The target is a peptidase A2 domain-containing protein from Prevotellaceae.

Target sequence: MKKSITQKYPAKAESILSSCFVIKPATNNKLEYCEAKDVLWDTGATNTIISRNIADALGLEPIQKAIIAGIGGNVEAYTYKISLYFAKEGAWIKDLEVLACDLEDNDIIIGMDTITRGDLAITNKNGETWFSFRIPSQEHIEFE

Starting minibinder sequence: MSKKMKKLAKELKKEIEKHGNEALLAAAFENGIKVAPNISVDDLEKEFTEEQLEKLLKALKKMDQ

A model of the two together, with the target as the first chain:
């Protein structure tokens, strides 16, 4: 059973991008989901954020209100519960509480709140970027 | 609608209840089967062919292991 999300680039990558499915929490009798084709892994982001278009398309139920500082001032946003399914790898990231915002370039930004649930590695041997992420966290890695 | 399709759909619903509604999506993607948004687990025989139901059921039963 696969438990890691992997991207292998034939050259140095400028960013780590994935695709996945966004899944609304199960109700008694419906499966509601959509595809996120542009998923950015961003260790510089504290919070995981989905496009507001995704939250609207899935009819997600807001959990909490949050205030997010932006360039033009504070913006109100809501948090939502989702799960992510990375179909290529057969891997789940379940039960995420995420913010929904207007995103210009991405469907999802995966931030440190999600990344710290597991282990993340980026290696660049021979100028080829490999990305791998697994849940749960299993190992500390220290280079010498 | 055949009795076989109704039996497969009922069995598939039972497996979905066991593994969670998200399991259907995983099984569908693994088998190259498209799933309409907002699919109801009560209408599986209306959404899938007999062959698709068989593949989905097999995939979810594999998750029991």
């Amino acid at each position: 059973m696969k438990k890691s999300i992997t991207q292998k680039y034939p050259a140095k990558a400028e960013s780590i991008l994935s695709s996945c499915f966004v899944i609304k929490p199960a109700t008694n009798n419906k499966l509601e989901y959509c595809e996120a084709k542009d998923v950015l892994w961003d260790t510089g982001a504290t919070n995981t954020i989905i496009s507001r278009n995704i939250a609207d398309a899935l009819g997600l139920e807001p959990i909490q209100k949050a205030i997010i500082a932006g360039i033009g001032g504070n913006v109100e946003a809501y948090t939502y519960k989702i799960s992510l399914y990375f179909a290529k790898e057969g891997a789940w990231i379940k039960d995420l509480e995420v913010l929904a915002c207007d995103l210009e370039d991405n469907d999802i930004i995966i931030g440190m709140d999600t990344i710290t649930r597991g282990d993340l590695a980026i290696t660049n041997k021979n100028g080829e970027t490999w990305f791998s992420f697994r849940i749960p966290s299993q190992e500390h890695i220290e280079f010498e | 609608m055949s009795k076989k399709m109704k039996k497969l759909a009922k069995e598939l619903k039972k497996e979905i209840e066991k593994h969670g509604n998200e399991a259907l999506l995983a099984a569908a993607f693994e088998n190259g089967i498209k799933v309409a948004p907002n699919i109801s687990v009560d209408d599986l025989e209306k959404e899938f062919t007999e062959e698709q139901l068989e593949k989905l059921l097999k995939a979810l039963k594999k998750m029991d292991q």

All structures and binding effects described here were predicted by computer, not measured in a laboratory.

## Trial 1: Positions 40 and 47

The first trial combined Ser40→Asp, in the binder's strand, with Glu47→Tyr, in a loop. The starting design had no reliable placement on the target, so neither residue had known contacts. Should the pair be adopted, the prediction ran, the target would be held about equally tightly. The variant could not be placed either, and the starting design remained the incumbent, the best design so far.

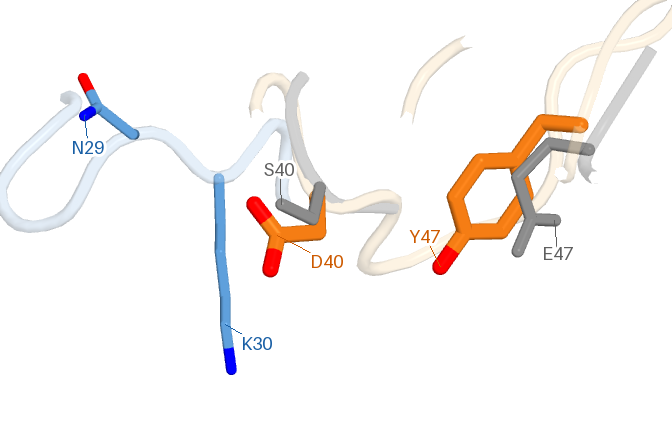
Binder mutations Ser40→Asp and Glu47→Tyr, with old side chains in gray, new ones in orange, and target Asn29 and Lys30 in blue. Here and below, any dashes link polar atoms that lie close in one sampled model; only those that persist from model to model count as bonds in the text.

## Trial 2: Positions 17 and 29

Glu17→Phe changed the binder's first helix and Phe29→Val its second, with the old contacts still unknown. Scored against the target, the variant showed a predicted gain in affinity and became the incumbent. Val29 rested against target Phe21, while Phe17 found no lasting partner. A compact hydrophobic residue may have fitted beside that aromatic ring better than a bulky one, although neither mutation was tested alone.

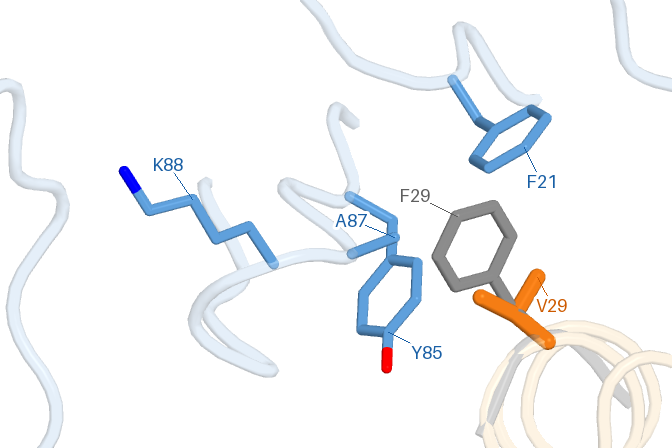
Binder Phe29→Val with target Phe21, Tyr85, Ala87 and Lys88.

## Trial 3: Positions 23 and 38

Ala23→Ser altered a second-helix residue with no steady contact, and Asn38→Thr a strand residue lying against target Glu32. With both, the modelled complex seemed more tightly bound, and they were kept. Thr38 still met target Glu32. Elsewhere, binder Asn21 reached target Lys30 and binder Val29 reached target Tyr85, while binder Asp42 left target Asn29. Threonine favors extended backbones and may have steadied the strand, but its share of the gain was unknown.

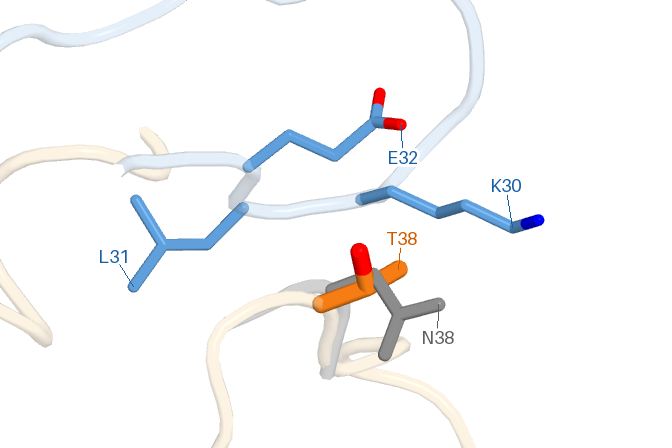
Binder Asn38→Thr with target Lys30, Leu31 and Glu32.

## Trial 4: Positions 21 and 25

Asn21→Leu and Leu25→Ile both fell in the second helix. Asn21 had touched target Ala26 and Lys30, hydrogen-bonding to the latter's backbone, and Leu25 had nestled among target Phe21, Ile23, Leu31 and Tyr33. For this pair, predicted binding was lower, so the incumbent stayed. The variant had no dependable pose. Leucine's side chain cannot hydrogen-bond, and isoleucine branches closer to the backbone than leucine does, so either change could have spoiled the fit.

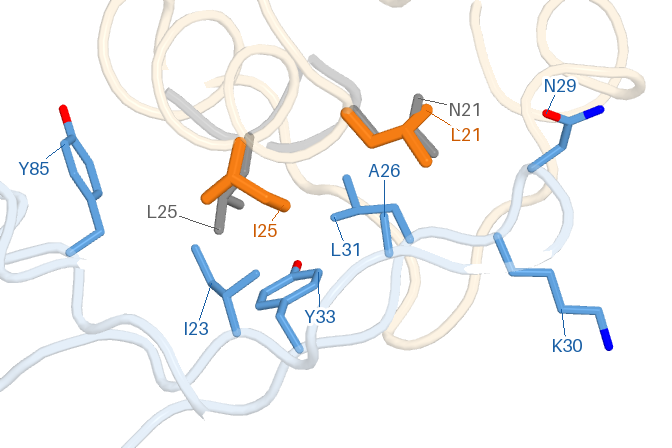
Binder Asn21→Leu and Leu25→Ile with target residues including Ile23, Ala26, Lys30, Leu31 and Tyr33.

## Trial 5: Positions 11, 15 and 21

Glu11→Lys and Glu15→Lys reversed two first-helix charges that had no steady contacts, while Asn21→His replaced the residue beside target Ala26 and Lys30. Checked in silico, the set looked like a wash and was dropped. His21 touched target Ala26, Asn29 and Lys30 without the old backbone hydrogen bond, and binder Glu22 gained packing against target Lys94. The gains and the loss may have offset each other.

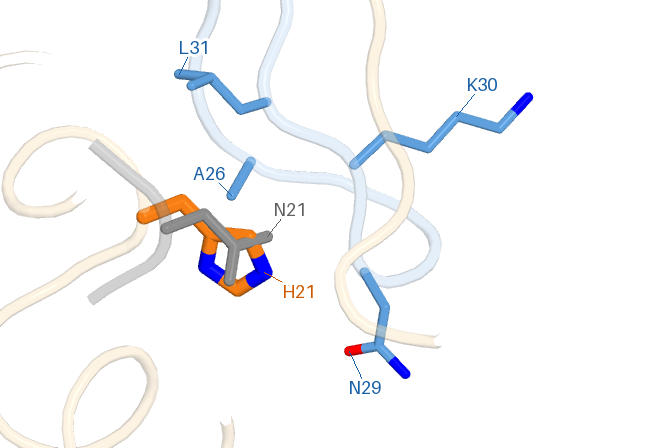
Binder Asn21→His with target Ala26, Asn29, Lys30 and Leu31.

## Trial 6: Positions 35 and 40

Val35→Ile came with Ser40→Asn. Val35, in a loop, had leaned on target Tyr33 and made a backbone hydrogen bond to it, whereas Ser40 only grazed target Asn29 and Lys30. Were these adopted, the expected grip on the target would be about the same, so the incumbent stood. Both new residues reproduced the old contacts, plausibly because the substitutions were conservative, though binder Asn21 lost its packing against target Lys30.

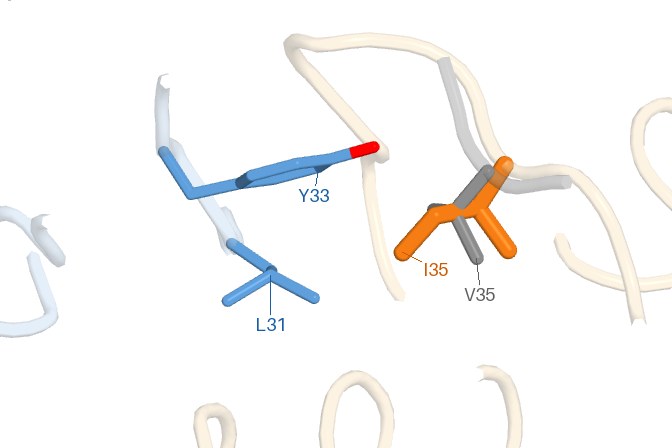
Binder Val35→Ile with target Leu31 and Tyr33.

## Trial 7: Positions 22 and 25

Glu22→Val and Leu25→Met changed the second helix. Glu22 had lain against target Ile23 and Trp92 and formed a salt bridge with target Lys94; Leu25 occupied the hydrophobic patch around target Phe21 and Leu31. The variant showed a large computed loss in affinity and was discarded. It could no longer be placed with confidence. Valine cannot form a salt bridge, and flexible methionine may have filled the patch poorly, but the two effects could not be separated.

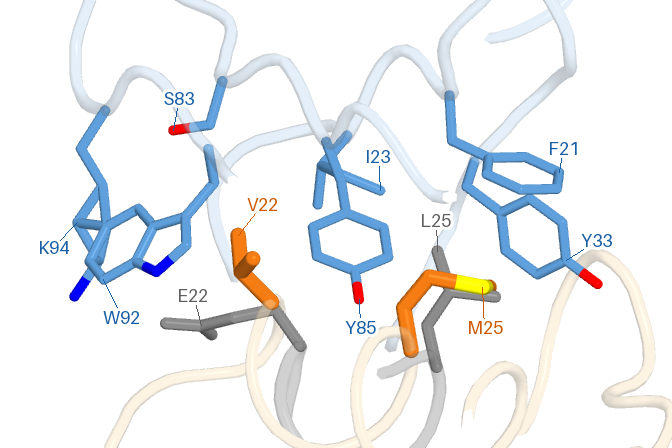
Binder Glu22→Val and Leu25→Met with target residues including Phe21, Ile23, Tyr33, Trp92 and Lys94.

## Trial 8: Positions 16, 21 and 39

Asn21→His returned, beside target Ala26 and Lys30, together with Ile16→Val and Ile39→Val. Ile16, in the first helix, had no steady contact; Ile39, in the strand, met target Leu31 through both packing and a backbone hydrogen bond. With all three, the predicted complex seemed more tightly bound, making this the incumbent.

Val39 kept only the hydrogen bond, while His21 touched target Ala26, Lys30 and now Leu31. Histidine had brought no net gain in trial 5, so the valines may have mattered, perhaps by leaving room for its ring.

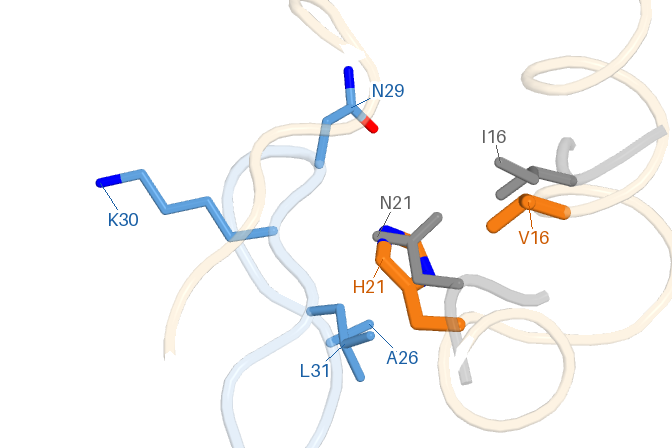
Binder Asn21→His and Ile16→Val with target Ala26, Asn29, Lys30 and Leu31.

## Trial 9: Positions 21 and 22

His21→Tyr replaced the ring against target Ala26, Lys30 and Leu31, and Glu22→Tyr replaced the acid paired with target Lys94. For the two tyrosines, computed binding was lower, and neither was kept. Tyr21 added packing and a hydrogen bond to target Asn29. Tyr22 touched target Ile23, Trp92 and Lys94 without a salt bridge, and binder Ala26 lost target Trp92. The added contacts may not have repaid the missing charge pair.

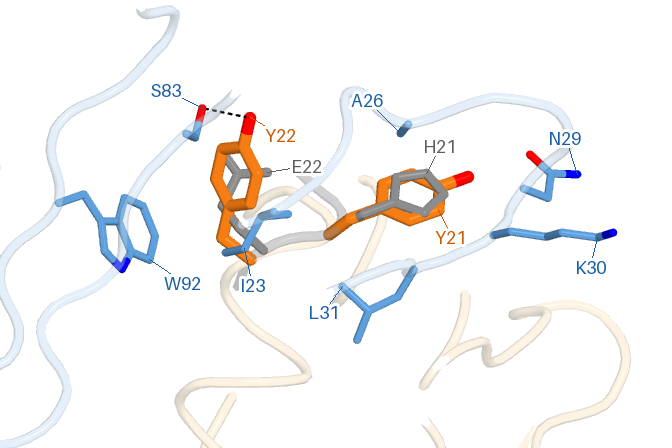
Binder His21→Tyr and Glu22→Tyr with target residues including Ile23, Asn29, Lys30 and Trp92.

## Trial 10: Positions 13 and 29

Lys13→Tyr changed a first-helix residue that brushed target Asn29, and Val29→Ile one that lightly touched target Phe21 and Ala87. Checked in silico, the pair looked like a downgrade and was set aside. Tyr13 remained marginal. Ile29 pressed against target Phe21, Tyr85 and Ala87, and binder Asp42 regained target Asn29. These added contacts did not explain the loss, though crowding at binder position 29 was possible.

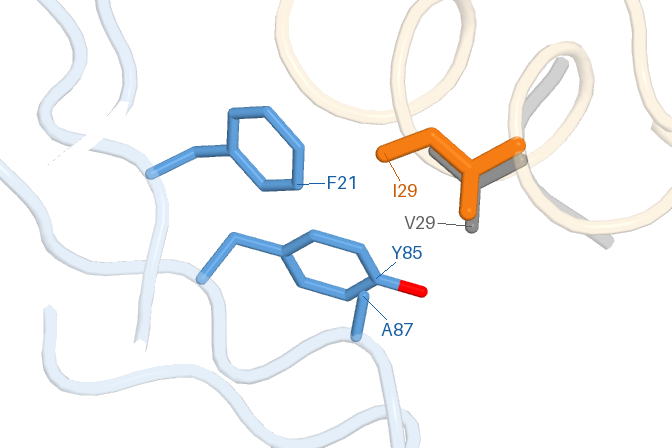
Binder Val29→Ile with target Phe21, Tyr85 and Ala87.

## Trial 11: Positions 1 and 47

Met1→Pro and Glu47→Tyr altered binder loop residues without lasting target contacts. Should both be adopted, the calculation indicated, the target would be held more tightly, and they were carried forward. Neither new residue engaged the target, although binder Asp42 settled against target Asn29. Any benefit was presumably indirect.

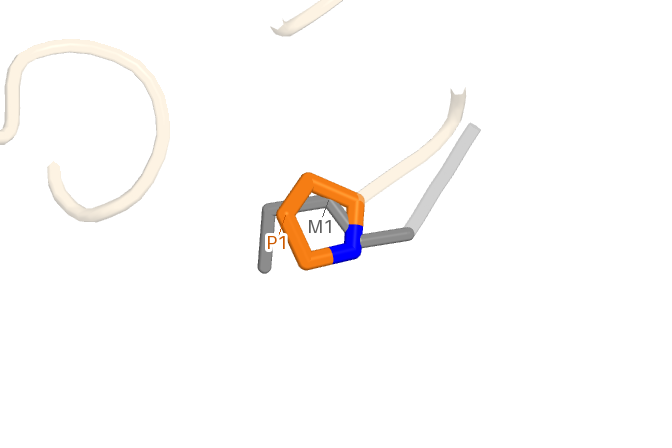
Binder Met1→Pro, with no target residue near enough to draw.

## Trial 12: Positions 26 and 38

Ala26→Phe enlarged a second-helix residue facing target Tyr85 and Trp92, while Thr38→Gln lengthened the strand residue against target Glu32. Scored against the target, the variant showed a large predicted loss in affinity and was rejected. Phe26 kept both aromatic neighbors, Gln38 added a hydrogen bond to target Glu32, and binder Asp42 lost target Asn29. Extra bulk in the helix or a less stable strand could have been responsible.

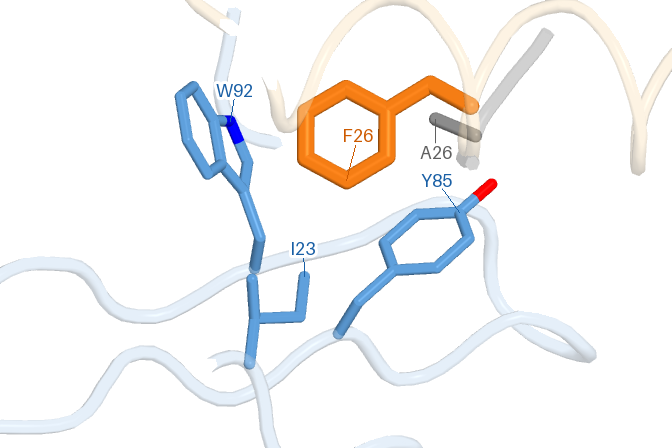
Binder Ala26→Phe with target Ile23, Tyr85 and Trp92.

## Trial 13: Positions 25, 36 and 65

Leu25→Gln was joined by Ala36→Leu and Gln65→Met. Leu25 had sat among target Phe21, Ile23, Leu31 and Tyr33, the binder's loop residue Ala36 skimmed target Tyr33, and its terminal Gln65 had no steady partner. With these mutations, the modelled complex seemed far more loosely bound, and the incumbent stayed. No reliable pose emerged. A polar amide in a hydrophobic patch was a likely cause, though the larger residue at position 36 may have contributed.

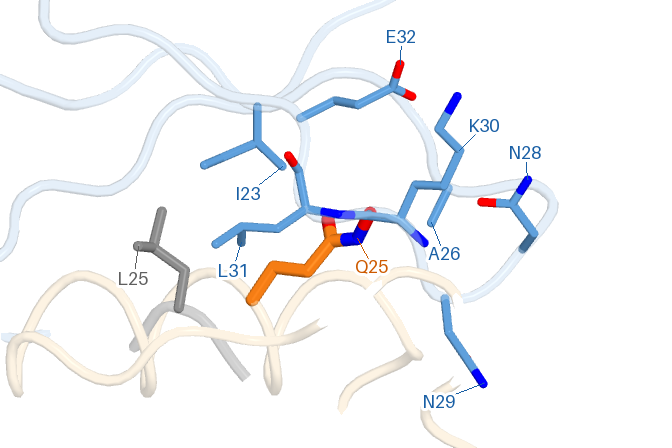
Binder Leu25→Gln with target residues including Ile23, Ala26, Lys30 and Leu31.

## Trial 14: Positions 24 and 35

Leu24→Val shortened a second-helix residue touching target Leu31, and Val35→Ile revisited the contact with target Tyr33. For this combination, expected binding was lower, so it was dropped. Both contacts survived, and binder Ala36 gained a backbone hydrogen bond to target Tyr33. Because Ile35 had been tolerated in trial 6, the likelier cause was Val24, which has less reach than leucine and suits helices less well.

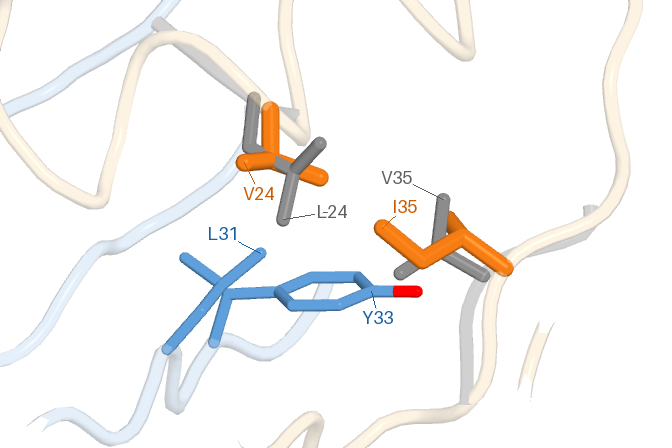
Binder Leu24→Val and Val35→Ile with target Leu31 and Tyr33.

## Trial 15: Positions 13 and 40

Lys13→Ala removed a charge that by now had no steady contact, and Ser40→Asp added one where serine grazed target Asn29 and Lys30. Checked in silico, the pair looked like an upgrade and became the incumbent. Contacts at both sites were unchanged, but binder His21 gained a hydrogen bond to target Asn29 as binder Phe17 lost contact with that residue. A more negative binder may have suited target Lys30, although Asp40 had shown no benefit in trial 1, before there was a defined pose.

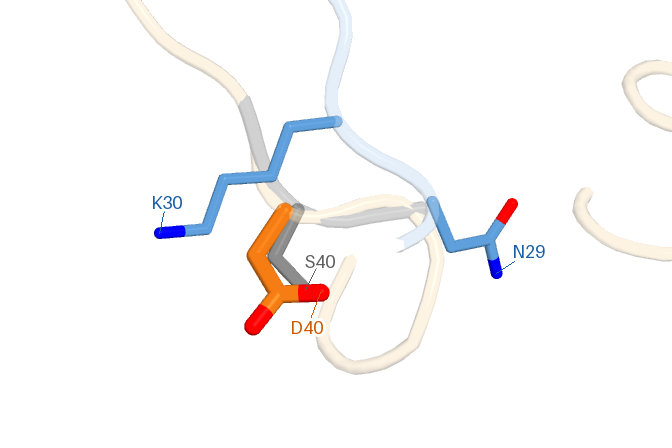
Binder Ser40→Asp with target Asn29 and Lys30.

## Trial 16: Positions 43 and 61

Asp43→Asn, in a loop, and Lys61→Arg, in the third helix, changed residues with no stable target contact. Were they adopted, the target would be held about as tightly, according to the prediction, so the incumbent remained. Neither new residue engaged the target, and binder Val29 merely traded target Tyr85 for Phe21, consistent with mild changes outside the interface.

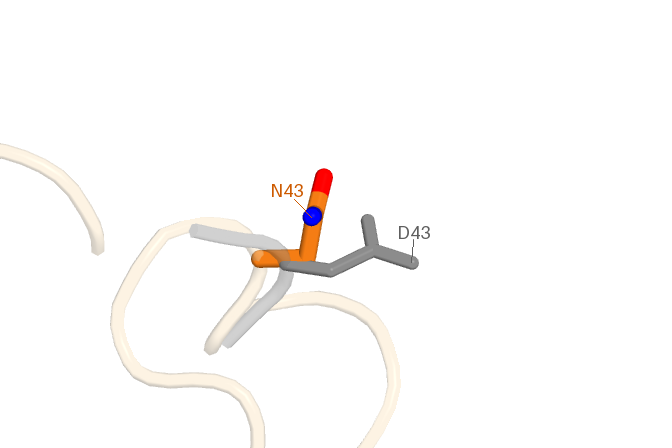
Binder Asp43→Asn, with no target residue close enough to show.

## Trial 17: Positions 26 and 42

Ala26→Phe, facing target Tyr85 and Trp92, was now paired with Asp42→Gln, at a loop residue that touched and hydrogen-bonded to target Asn29. The variant showed essentially no change in computed affinity and was not kept. Phe26 retained its neighbors and reached target Met1, while Gln42 kept the packing but lost the hydrogen bond.

Binder Leu25 gained target Tyr85, binder His21 lost target Lys30 and its bond to Asn29, and binder Glu22 lost packing against target Lys94. The tolerance of Phe26 here pointed toward Gln38 as the problem in trial 12, although the surrounding sequence differed.

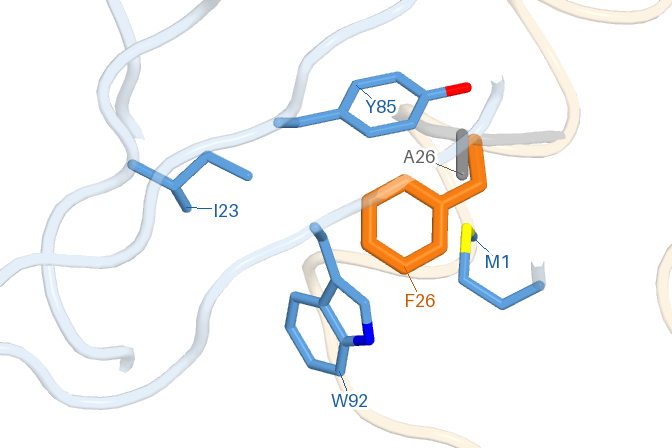
Binder Ala26→Phe with target Met1, Ile23, Tyr85 and Trp92.

## Trial 18: Positions 29 and 36

Val29→Ile enlarged a residue resting on target Tyr85, and Ala36→Ile one that only brushed target Tyr33. With both, the predicted complex seemed far more loosely bound, leaving the incumbent in place. Ile29 again met target Phe21, Tyr85 and Ala87, while Ile36 remained marginal. The contacts did not account for the drop, but trials 10 and 13 also suggested that these sites accepted extra bulk poorly.

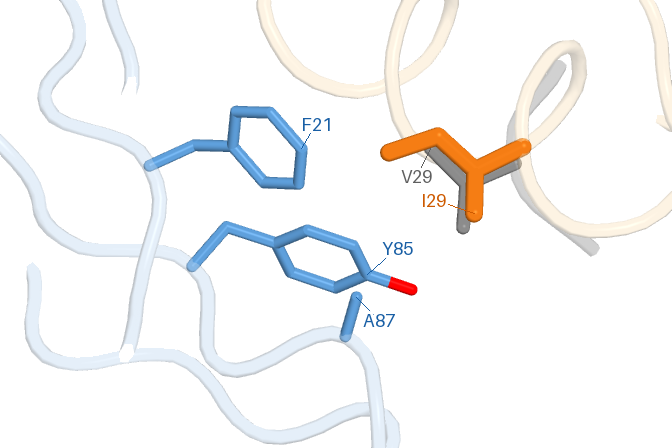
Binder Val29→Ile with target Phe21, Tyr85 and Ala87.

## The resulting design

The best design came from trial 15 and was predicted to bind far better than the start, with a confidently modelled interface. It carried Met1→Pro, Lys13→Ala, Ile16→Val, Glu17→Phe, Asn21→His, Ala23→Ser, Phe29→Val, Asn38→Thr, Ile39→Val, Ser40→Asp and Glu47→Tyr.

Final sequence: PSKKMKKLAKELAKEVFKHGHESLLAAAVENGIKVAPTVDVDDLEKYFTEEQLEKLLKALKKMDQ

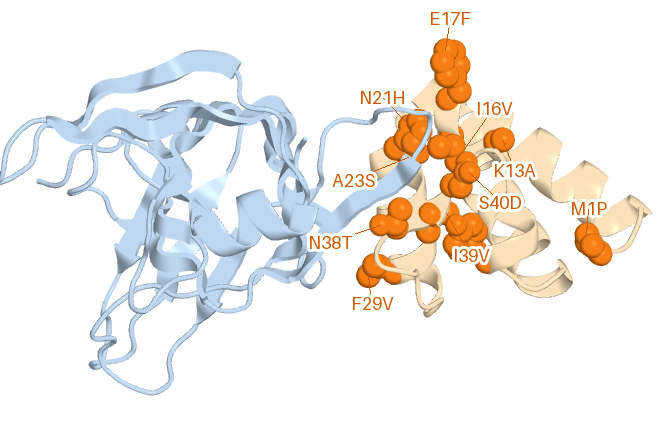
The whole final complex, with the target in pale blue, the binder in pale orange and side chains that differ from the start as orange spheres.

## What this target wants

The predictions favored a helix laid across the hydrophobic face of the target's strands. Binder Leu25 sat at the center, among target Phe21, Ile23, Leu31 and Tyr33, supported by binder Leu24 on target Leu31. Compact binder residues sufficed nearby: Ala26 against target Tyr85 and Trp92, and Val29 against target Tyr85. Polar contacts bordered this patch, with binder Glu22 forming a salt bridge to target Lys94, and binder His21 and Asp42 hydrogen-bonding to target Asn29.

They also favored an extended segment running along the target's backbone. Binder Val35 and Pro37 made backbone hydrogen bonds with target Tyr33, binder Val39 with target Leu31, and binder Val41 with target Asn29, while binder Thr38 lay against target Glu32. Small, strand-favoring side chains such as valine and threonine suited this stretch.

The predictions argued against replacing binder Leu25, shortening Leu24, removing the charge of Glu22, putting glutamine at position 38, or enlarging positions 29 and 36. Each warning is an inference from mutations made in combination. Across the trials, added contacts alone were a poor guide to predicted affinity.